A surface that mixes acidic side chains with nonpolar patches poses a double problem: a binder has to cover the greasy parts without stranding the nearby carboxylates away from water or a polar partner. This site on a DUF732 domain-containing protein from Paracoccaceae is such a surface, built from helices, strands and adjoining loops.

The target sequence is: MGLASTLCLIAGGAHAQADHFANIELDPVATQAQCLSQARQALEILAASGGDDNPDISQGEWSTFGWNIPPLIADISVICPVFGGQAHPFATAHTTGDGNEPGDLIEAYAEIFNKF

The binder is a nanobody, which starts as: EVQLVESGGGVVQPGGSLRLSCAASGFTLGLAVMYWYRQAAGIERELIASIDFTGGTDYVDSVKGRFTISRDNSENTMYLQMNSLRAEDTGLYYCAKKTYLRIGGLIYSNRPYDVWGQGTLVTVSS

Modelled complex:
Amino acid sequence: MGLASTLCLIAGGAHAQADHFANIELDPVATQAQCLSQARQALEILAASGGDDNPDISQGEWSTFGWNIPPLIADISVICPVFGGQAHPFATAHTTGDGNEPGDLIEAYAEIFNKF
Amino acid sequence: EVQLVESGGGVVQPGGSLRLSCAASGFTLGLAVMYWYRQAAGIERELIASIDFTGGTDYVDSVKGRFTISRDNSENTMYLQMNSLRAEDTGLYYCAKKTYLRIGGLIYSNRPYDVWGQGTLVTVSS
């Protein structure tokens, strides 16, 4: 029976990489289809301003997702729930790494989205 | 914490020029909608220029062609170049950041408001 170090310390933390999120309620739009189209177009504008003219965007029936969107290289999701006769978009930005706080980015996204 | 510090104000004769600076901290200026306002004595603050995330600019008619808003994202600083100054341009000049109200934790509402600097005085007198 070996009793040496039965409490094995796991070196290397599960916290080696920081994850950061920001979320925003966007202006309501008339239809879910408009919400999806507007979300995509706003992601394209944001990406182009950061130098990506061909952003990686996926769309489901009520959601839009942008992958690695510059300038912070963020993942941005937009959901388009419908209630009260309108779509009520909600967006989330996710970044990793120190100093990559997505709050400024989600505000920039809102400026683009809400000006349609 | 968002902070804005204006500088570059002073006394100048009509027809002269000044360059105002707005040093920003606590946010990435290049991602924000930024404004210049001015306030003459006895009058409400007047929006005079804006610059958005894409570099798009807008001006009130009274300054169009004379004032130019710009920014240097590497210095996190916004500028207002004021040319052909007139006595009516006298006032306190403020920079402002359009900010979204934080309603809890990591959630912002779509309720914008402005965060202001302290202002810098411009006096145009003969």

Everything said here about structures and binding comes from computational prediction, not measurement. Residues are numbered sequentially along each chain, without an antibody numbering scheme. Each variant is made from, and compared with, the best design so far, called the template.

Does L31->V, in the binder's CDR1, weaken or strengthen the predicted association with the target? It weakens it greatly. Binder L31 rests against target P71, D104, L105 and A108, whereas the valine variant cannot be placed reliably. Valine is also nonpolar, but it is shorter and branches nearer the backbone, so it probably cannot fill this patch.

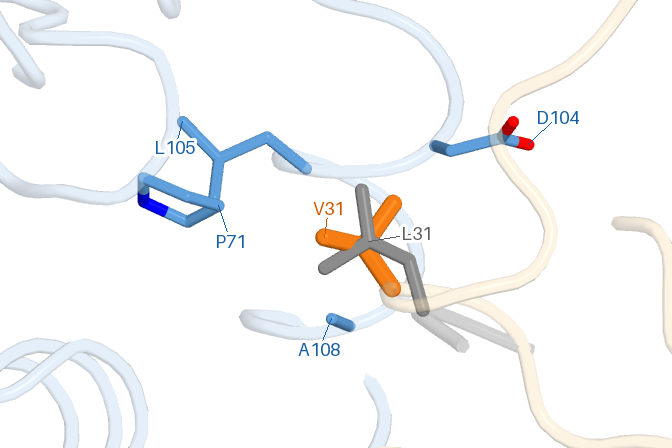
Binder L31->V near target P71, D104, L105 and A108, with the old side chain gray, the new one orange and target residues blue. Throughout, dashed lines are the polar contacts of just the one model drawn; the description keeps to bonds found in a majority of the models.

In the computational model, does T99->R in the binder's CDR3 tighten or loosen the complex? Neither; it fares about the same, and the template stays. Threonine and arginine both merely graze target E107. Binder L106 gains contact with target I24 and E25, while binder K98 loses its packing against target E111. A positive charge near an acid does not guarantee a salt bridge.

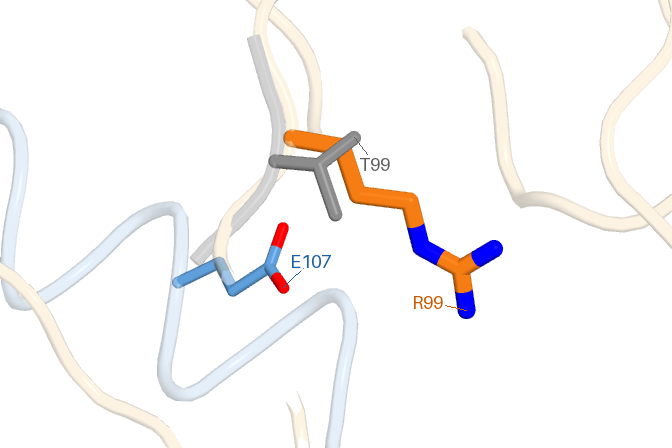
Binder T99->R beside target E107.

How does the variant with F27->K in CDR1 compare with the template in predicted affinity? It falls far short. Binder F27 only brushes target D104, yet with lysine no dependable binding arrangement emerges. Direct contacts do not explain this; the phenylalanine may support the shape of CDR1, which presents binder T28 and L31 to the target.

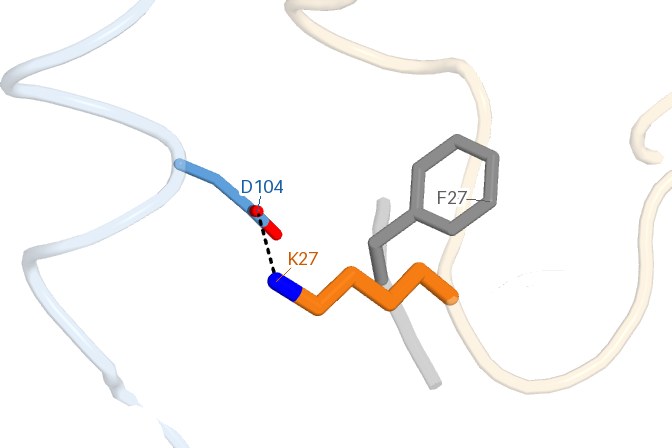
Binder F27->K beside target D104.

How would you describe the expected impact of the CDR1 mutation L31->H on binding? Strongly negative, most likely. The leucine's fit against target P71, D104, L105 and A108 gives way to an uncertain placement of the binder. Histidine has ample bulk, but its flat, polar ring seems a poor substitute for an aliphatic side chain here.

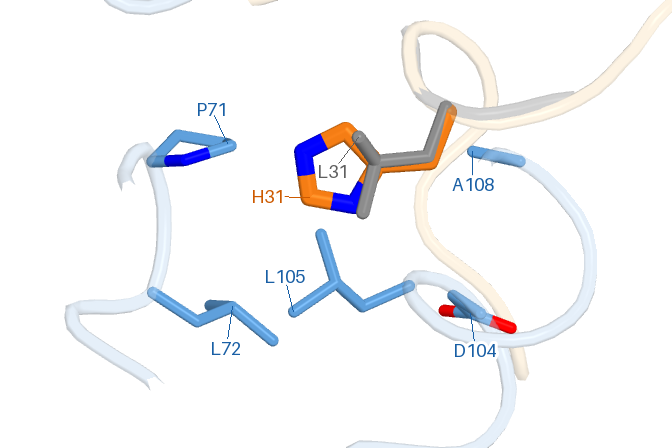
Binder L31->H, laid onto the earlier design's pose, with target P71, L72, D104, L105 and A108.

Is the variant with L106->T in CDR3 predicted to bind better, worse or the same as the template? Better, and it becomes the new template. Threonine keeps the contact with target F21 and the backbone pairing with target N23, while a further hydrogen bond to N23 now comes from its side chain instead of its backbone. Binder I107, Y108 and N110 gain packing against target N23, A22 and I24, respectively. A β-branched residue favors an extended backbone, which may help this stretch lie along the target strand.

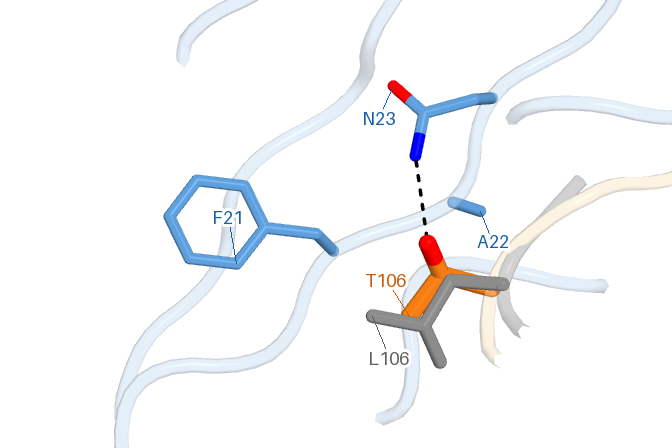
Binder L106->T with target F21, A22 and N23.

Will N110->G in CDR3 let the binder engage the target more strongly? No, less strongly, according to the prediction. Binder N110 lies against target I24 and E25 and hydrogen-bonds to the target's E25 backbone, D27 and N114. Glycine hardly reaches this surface, and binder I107 also loses contact with target N23. Removing the amide probably takes away a polar anchor and leaves the loop more flexible.

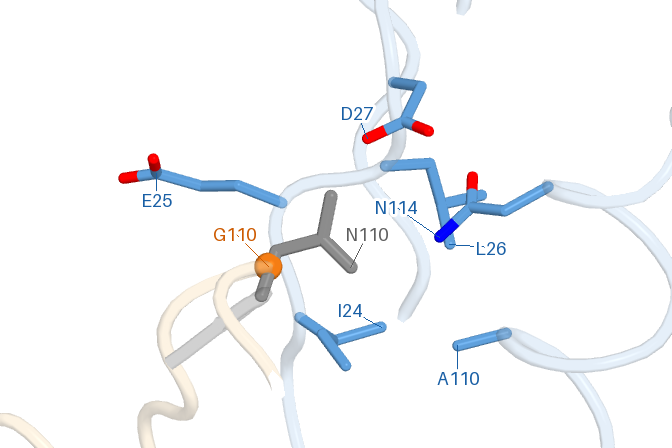
Binder N110->G with target I24, E25, L26, D27, A110 and N114.

Does L31->D in CDR1 weaken or strengthen the binder's modelled association with the target? It weakens it severely. In this template the leucine nestles among target P71, L72, D104 and L105; with aspartate, the model finds no trustworthy pose. A carboxylate would likely be costly to bury there and be repelled by target D104.

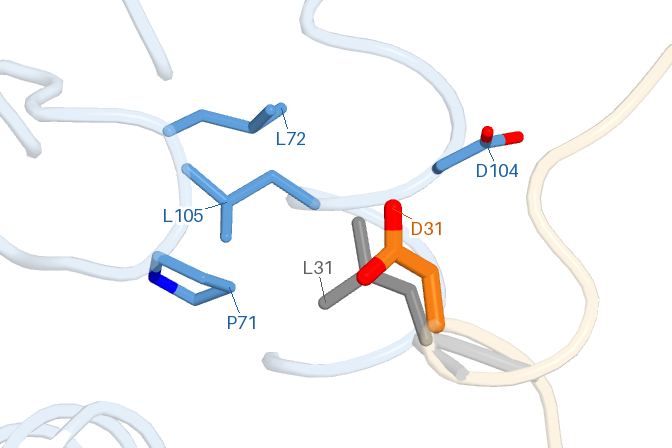
Binder L31->D, laid onto the earlier design's pose, with target P71, L72, D104 and L105.

Does Y108->I in the binder's CDR3 tighten or loosen the computed complex? It loosens it. The tyrosine spans target A22, I24, G103 and I106 and pairs its backbone with target N23, whereas isoleucine holds no lasting contact. Binder Y100 and T106 lose packing too, and new hydrogen bonds from binder T99 and R102 apparently do not compensate. In this pose, the long aromatic side chain seems to bridge the target's strand and helix.

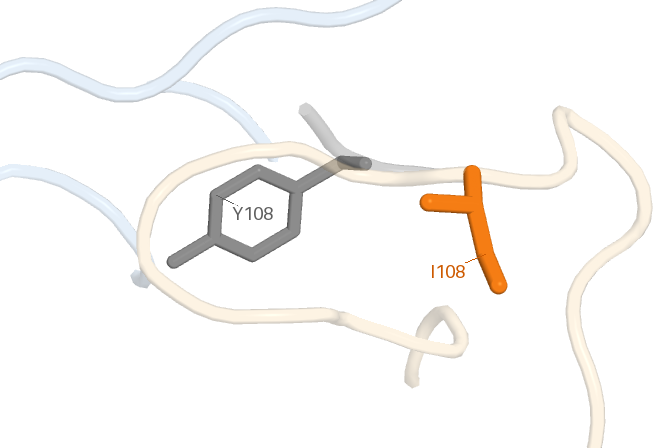
Binder Y108->I, with the old binder laid onto the new pose and no target residue close enough to be drawn.

How does the variant with R102->K in CDR3 compare with the template in computed affinity? It outperforms the template and replaces it. Neither side chain touches the target steadily, but the binder shifts position. Binder I107 now pairs its backbone with target N23 and leans on target I24, and binder T99 hydrogen-bonds to target E107, while binder Y100 gives up packing against target I24, A110 and E111. With the charge conserved, the benefit appears indirect, perhaps arising from how the loop settles.

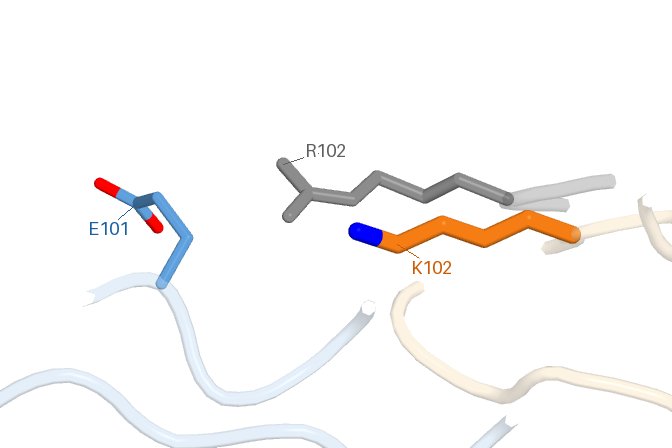
Binder R102->K with target E101.

What impact is F53->V in CDR2 expected to have on binding? Positive, most likely, and the mutation joins the template. Phenylalanine touches target S49, A108 and I112; valine keeps A108 and I112 and exchanges S49 for E111. Binder T54 also comes to rest against target I112. The smaller nonpolar side chain may let CDR2 sit more snugly on the helix.

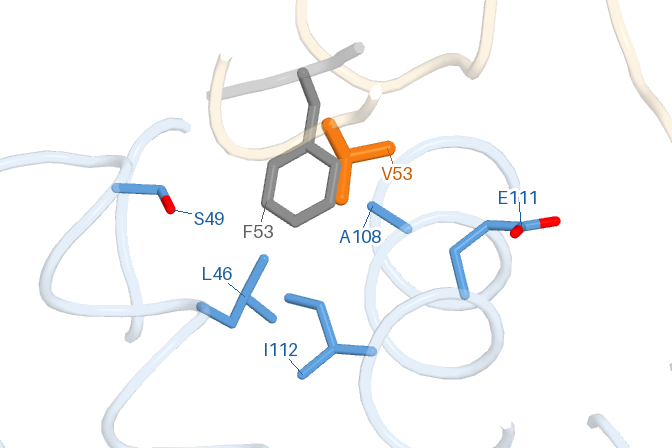
Binder F53->V with target L46, S49, A108, E111 and I112.

Is the variant with K98->G in CDR3 better, worse or the same as the template for predicted binding? Far worse. Binder K98 lies along target E111 and forms a salt bridge with it, and the glycine variant has no convincing docked position. Losing the charge pair is a plausible cause, although extra flexibility at the base of CDR3 could contribute.

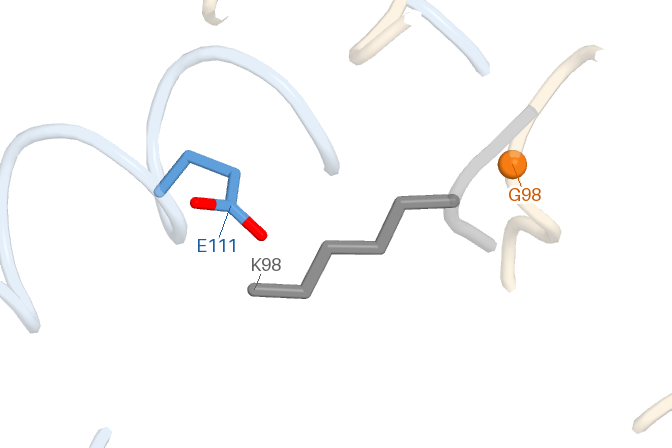
Binder K98->G beside target E111.

Will I107->D in CDR3 let the binder engage the target more strongly in the model? No, much less strongly. Binder I107 pairs its backbone with target N23 and E25 and packs against target I24 and E107. Aspartate instead hydrogen-bonds to target H20 in a shifted pose. Binder T106 gains backbone pairing with target F21, but binder V53 and K98 lose their packing against target E111. Repulsion from target E107 may be what displaces the loop.

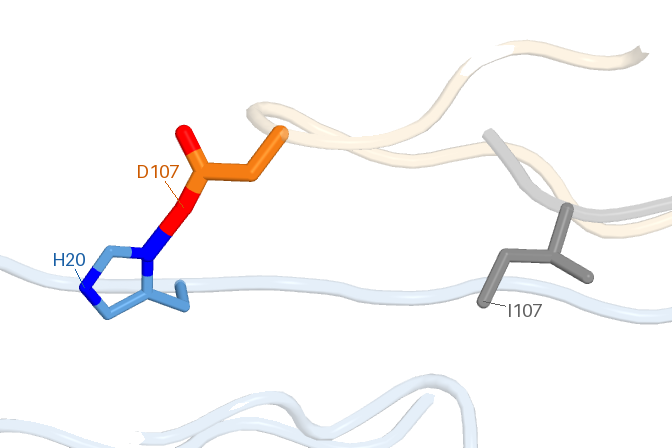
Binder I107->D with target H20, the old binder laid onto the new pose.

Does I107->F in CDR3 weaken or strengthen the binder's predicted association with the target? It does neither, so the template keeps isoleucine. Phenylalanine preserves the backbone pairing and the contacts with target I24 and E107, and also reaches target G103 and I106. Binder Y100 and G105 gain contacts, while binder L31 loses touch with target L72. There appears to be room for a ring, but the extra contact brings no clear advantage.

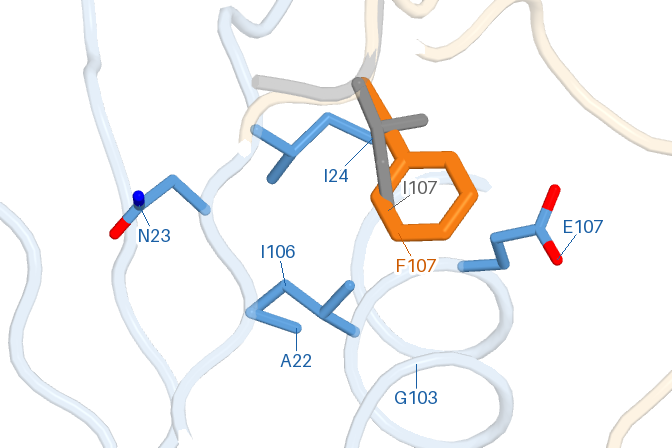
Binder I107->F with target A22, N23, I24, G103, I106 and E107.

In the model, does Y100->W in the binder's CDR3 tighten or loosen the complex? It loosens it markedly. Tyrosine rests on target E107 and hydrogen-bonds to target E111. Tryptophan touches both but lacks that hydrogen bond, and binder G105 loses its bond to target N23. The larger ring may cover the carboxylate without replacing the polar partner that tyrosine supplies.

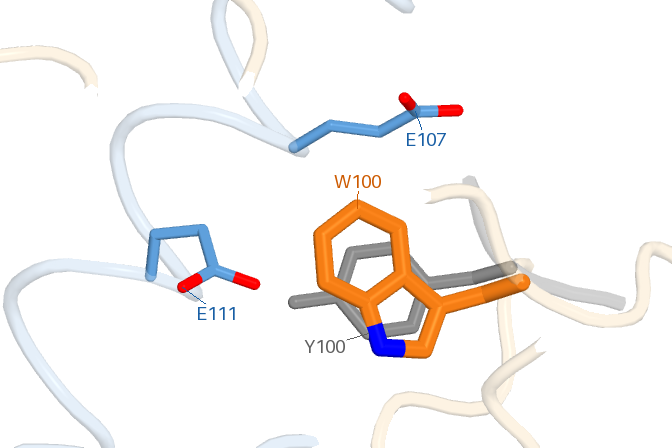
Binder Y100->W with target E107 and E111.

How does the variant with T106->I in CDR3 compare with the template in expected affinity? It matches it closely and is not carried forward. In the current pose, binder T106 only skims target N23, E25 and F90. Isoleucine packs against target E25, and binder S109 gains contacts with target L26 and D27. The hydroxyl thus seems dispensable here, and the β-branching that threonine and isoleucine share, and leucine lacks, may matter more.

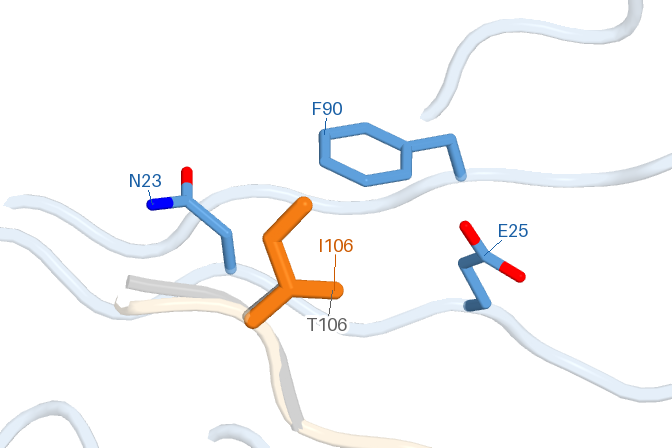
Binder T106->I with target N23, E25 and F90.

How would you describe the predicted impact of L31->N in CDR1 on binding? Very negative, most likely. Asparagine still touches target D104 and A108 but loses the leucine's hold on target P71, L72 and L105, and binder T28 loses a hydrogen bond to target D104. Since asparagine is roughly leucine's shape, this result, alongside those for valine, histidine and aspartate, suggests that the patch needs both reach and nonpolar character.

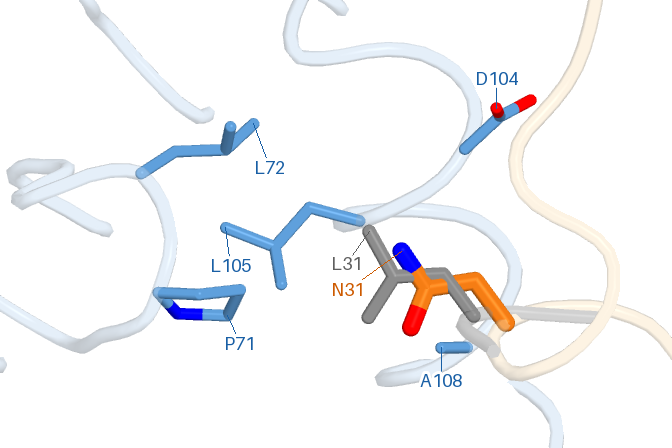
Binder L31->N with target P71, L72, D104, L105 and A108.

Is the variant with Y108->R in CDR3 computed to bind better, worse or the same as the template? About the same, so tyrosine stays. In this template binder Y108 packs only against target E25. Arginine keeps that contact and adds a salt bridge; binder T106 gains packing along the strand, while binder G105 loses its hydrogen bond to target N23. The position may be more tolerant now that it no longer bridges strand and helix, and the charge pair may barely repay the cost of shedding water.

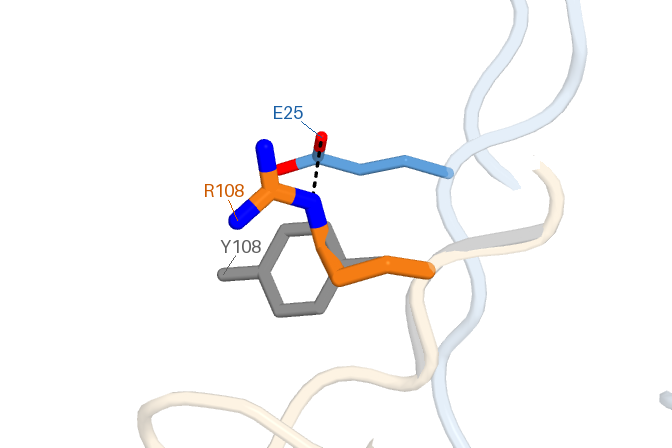
Binder Y108->R beside target E25.

Will I107->H in CDR3 let the binder engage the target more strongly? No, about as strongly by prediction, and the template is unchanged. The pose shifts, and histidine trades the isoleucine's backbone pairing and packing for a hydrogen bond and contact with target N23. Binder L31 and V53 lose some packing, but binder Y100 gains contacts with target I24, E107 and A110, which may compensate.

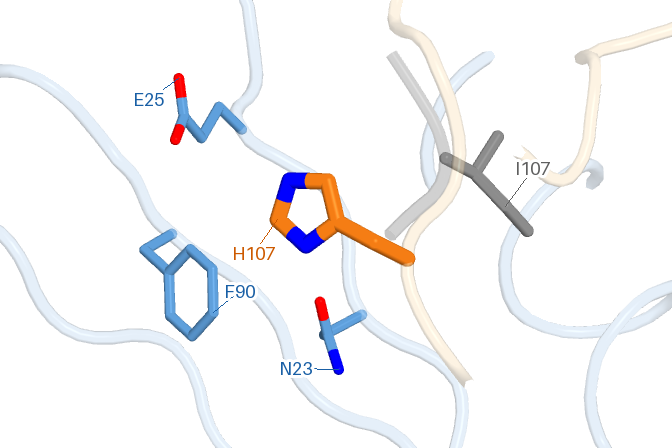
Binder I107->H with target N23, E25 and F90, the old binder laid onto the new pose.

The best design overall carries L106->T/R102->K/F53->V. It ranks far above the start in predicted binding, and its interface is modelled with confidence.

Its sequence is: EVQLVESGGGVVQPGGSLRLSCAASGFTLGLAVMYWYRQAAGIERELIASIDVTGGTDYVDSVKGRFTISRDNSENTMYLQMNSLRAEDTGLYYCAKKTYLKIGGTIYSNRPYDVWGQGTLVTVSS

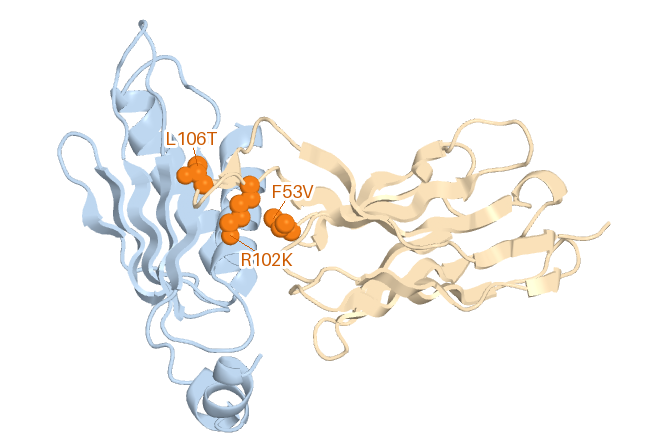
The whole final complex, with the target pale blue, the binder pale orange and the side chains that differ from the start as orange spheres.

On this target's helical face, the predictions favor well-fitted nonpolar side chains surrounded by partners for the charged residues. Leucine at binder position 31 covers the patch around target P71, L72, L105 and A108, and a compact valine at binder position 53 suits target A108 and I112 better than phenylalanine. Binder K98 and Y100 offer target E111 a positive charge and a hydrogen bond. Binder T28, K97 and D52 pair with target D104, E107 and K115, respectively, although no variant tests them.

Along the target strand, the predictions favor an extended CDR3 that pairs backbones with target N23 and E25 through binder I107 and S109. In the binder, position 106 does well with a β-branched residue, position 107 accepts isoleucine, phenylalanine or, in a shifted pose, histidine, and position 108 takes tyrosine or arginine in the final template. Lysine is preferred to arginine at binder position 102, apparently indirectly.

The changes the predictions disfavor in the binder are aspartate at 31 or 107, shorter or polar replacements for L31, tryptophan at 100, glycine at 98, and lysine in place of the possibly structural F27. Glycine at 110 and isoleucine at 108 also fare worse, though both are tested only before the pose shifts with R102->K.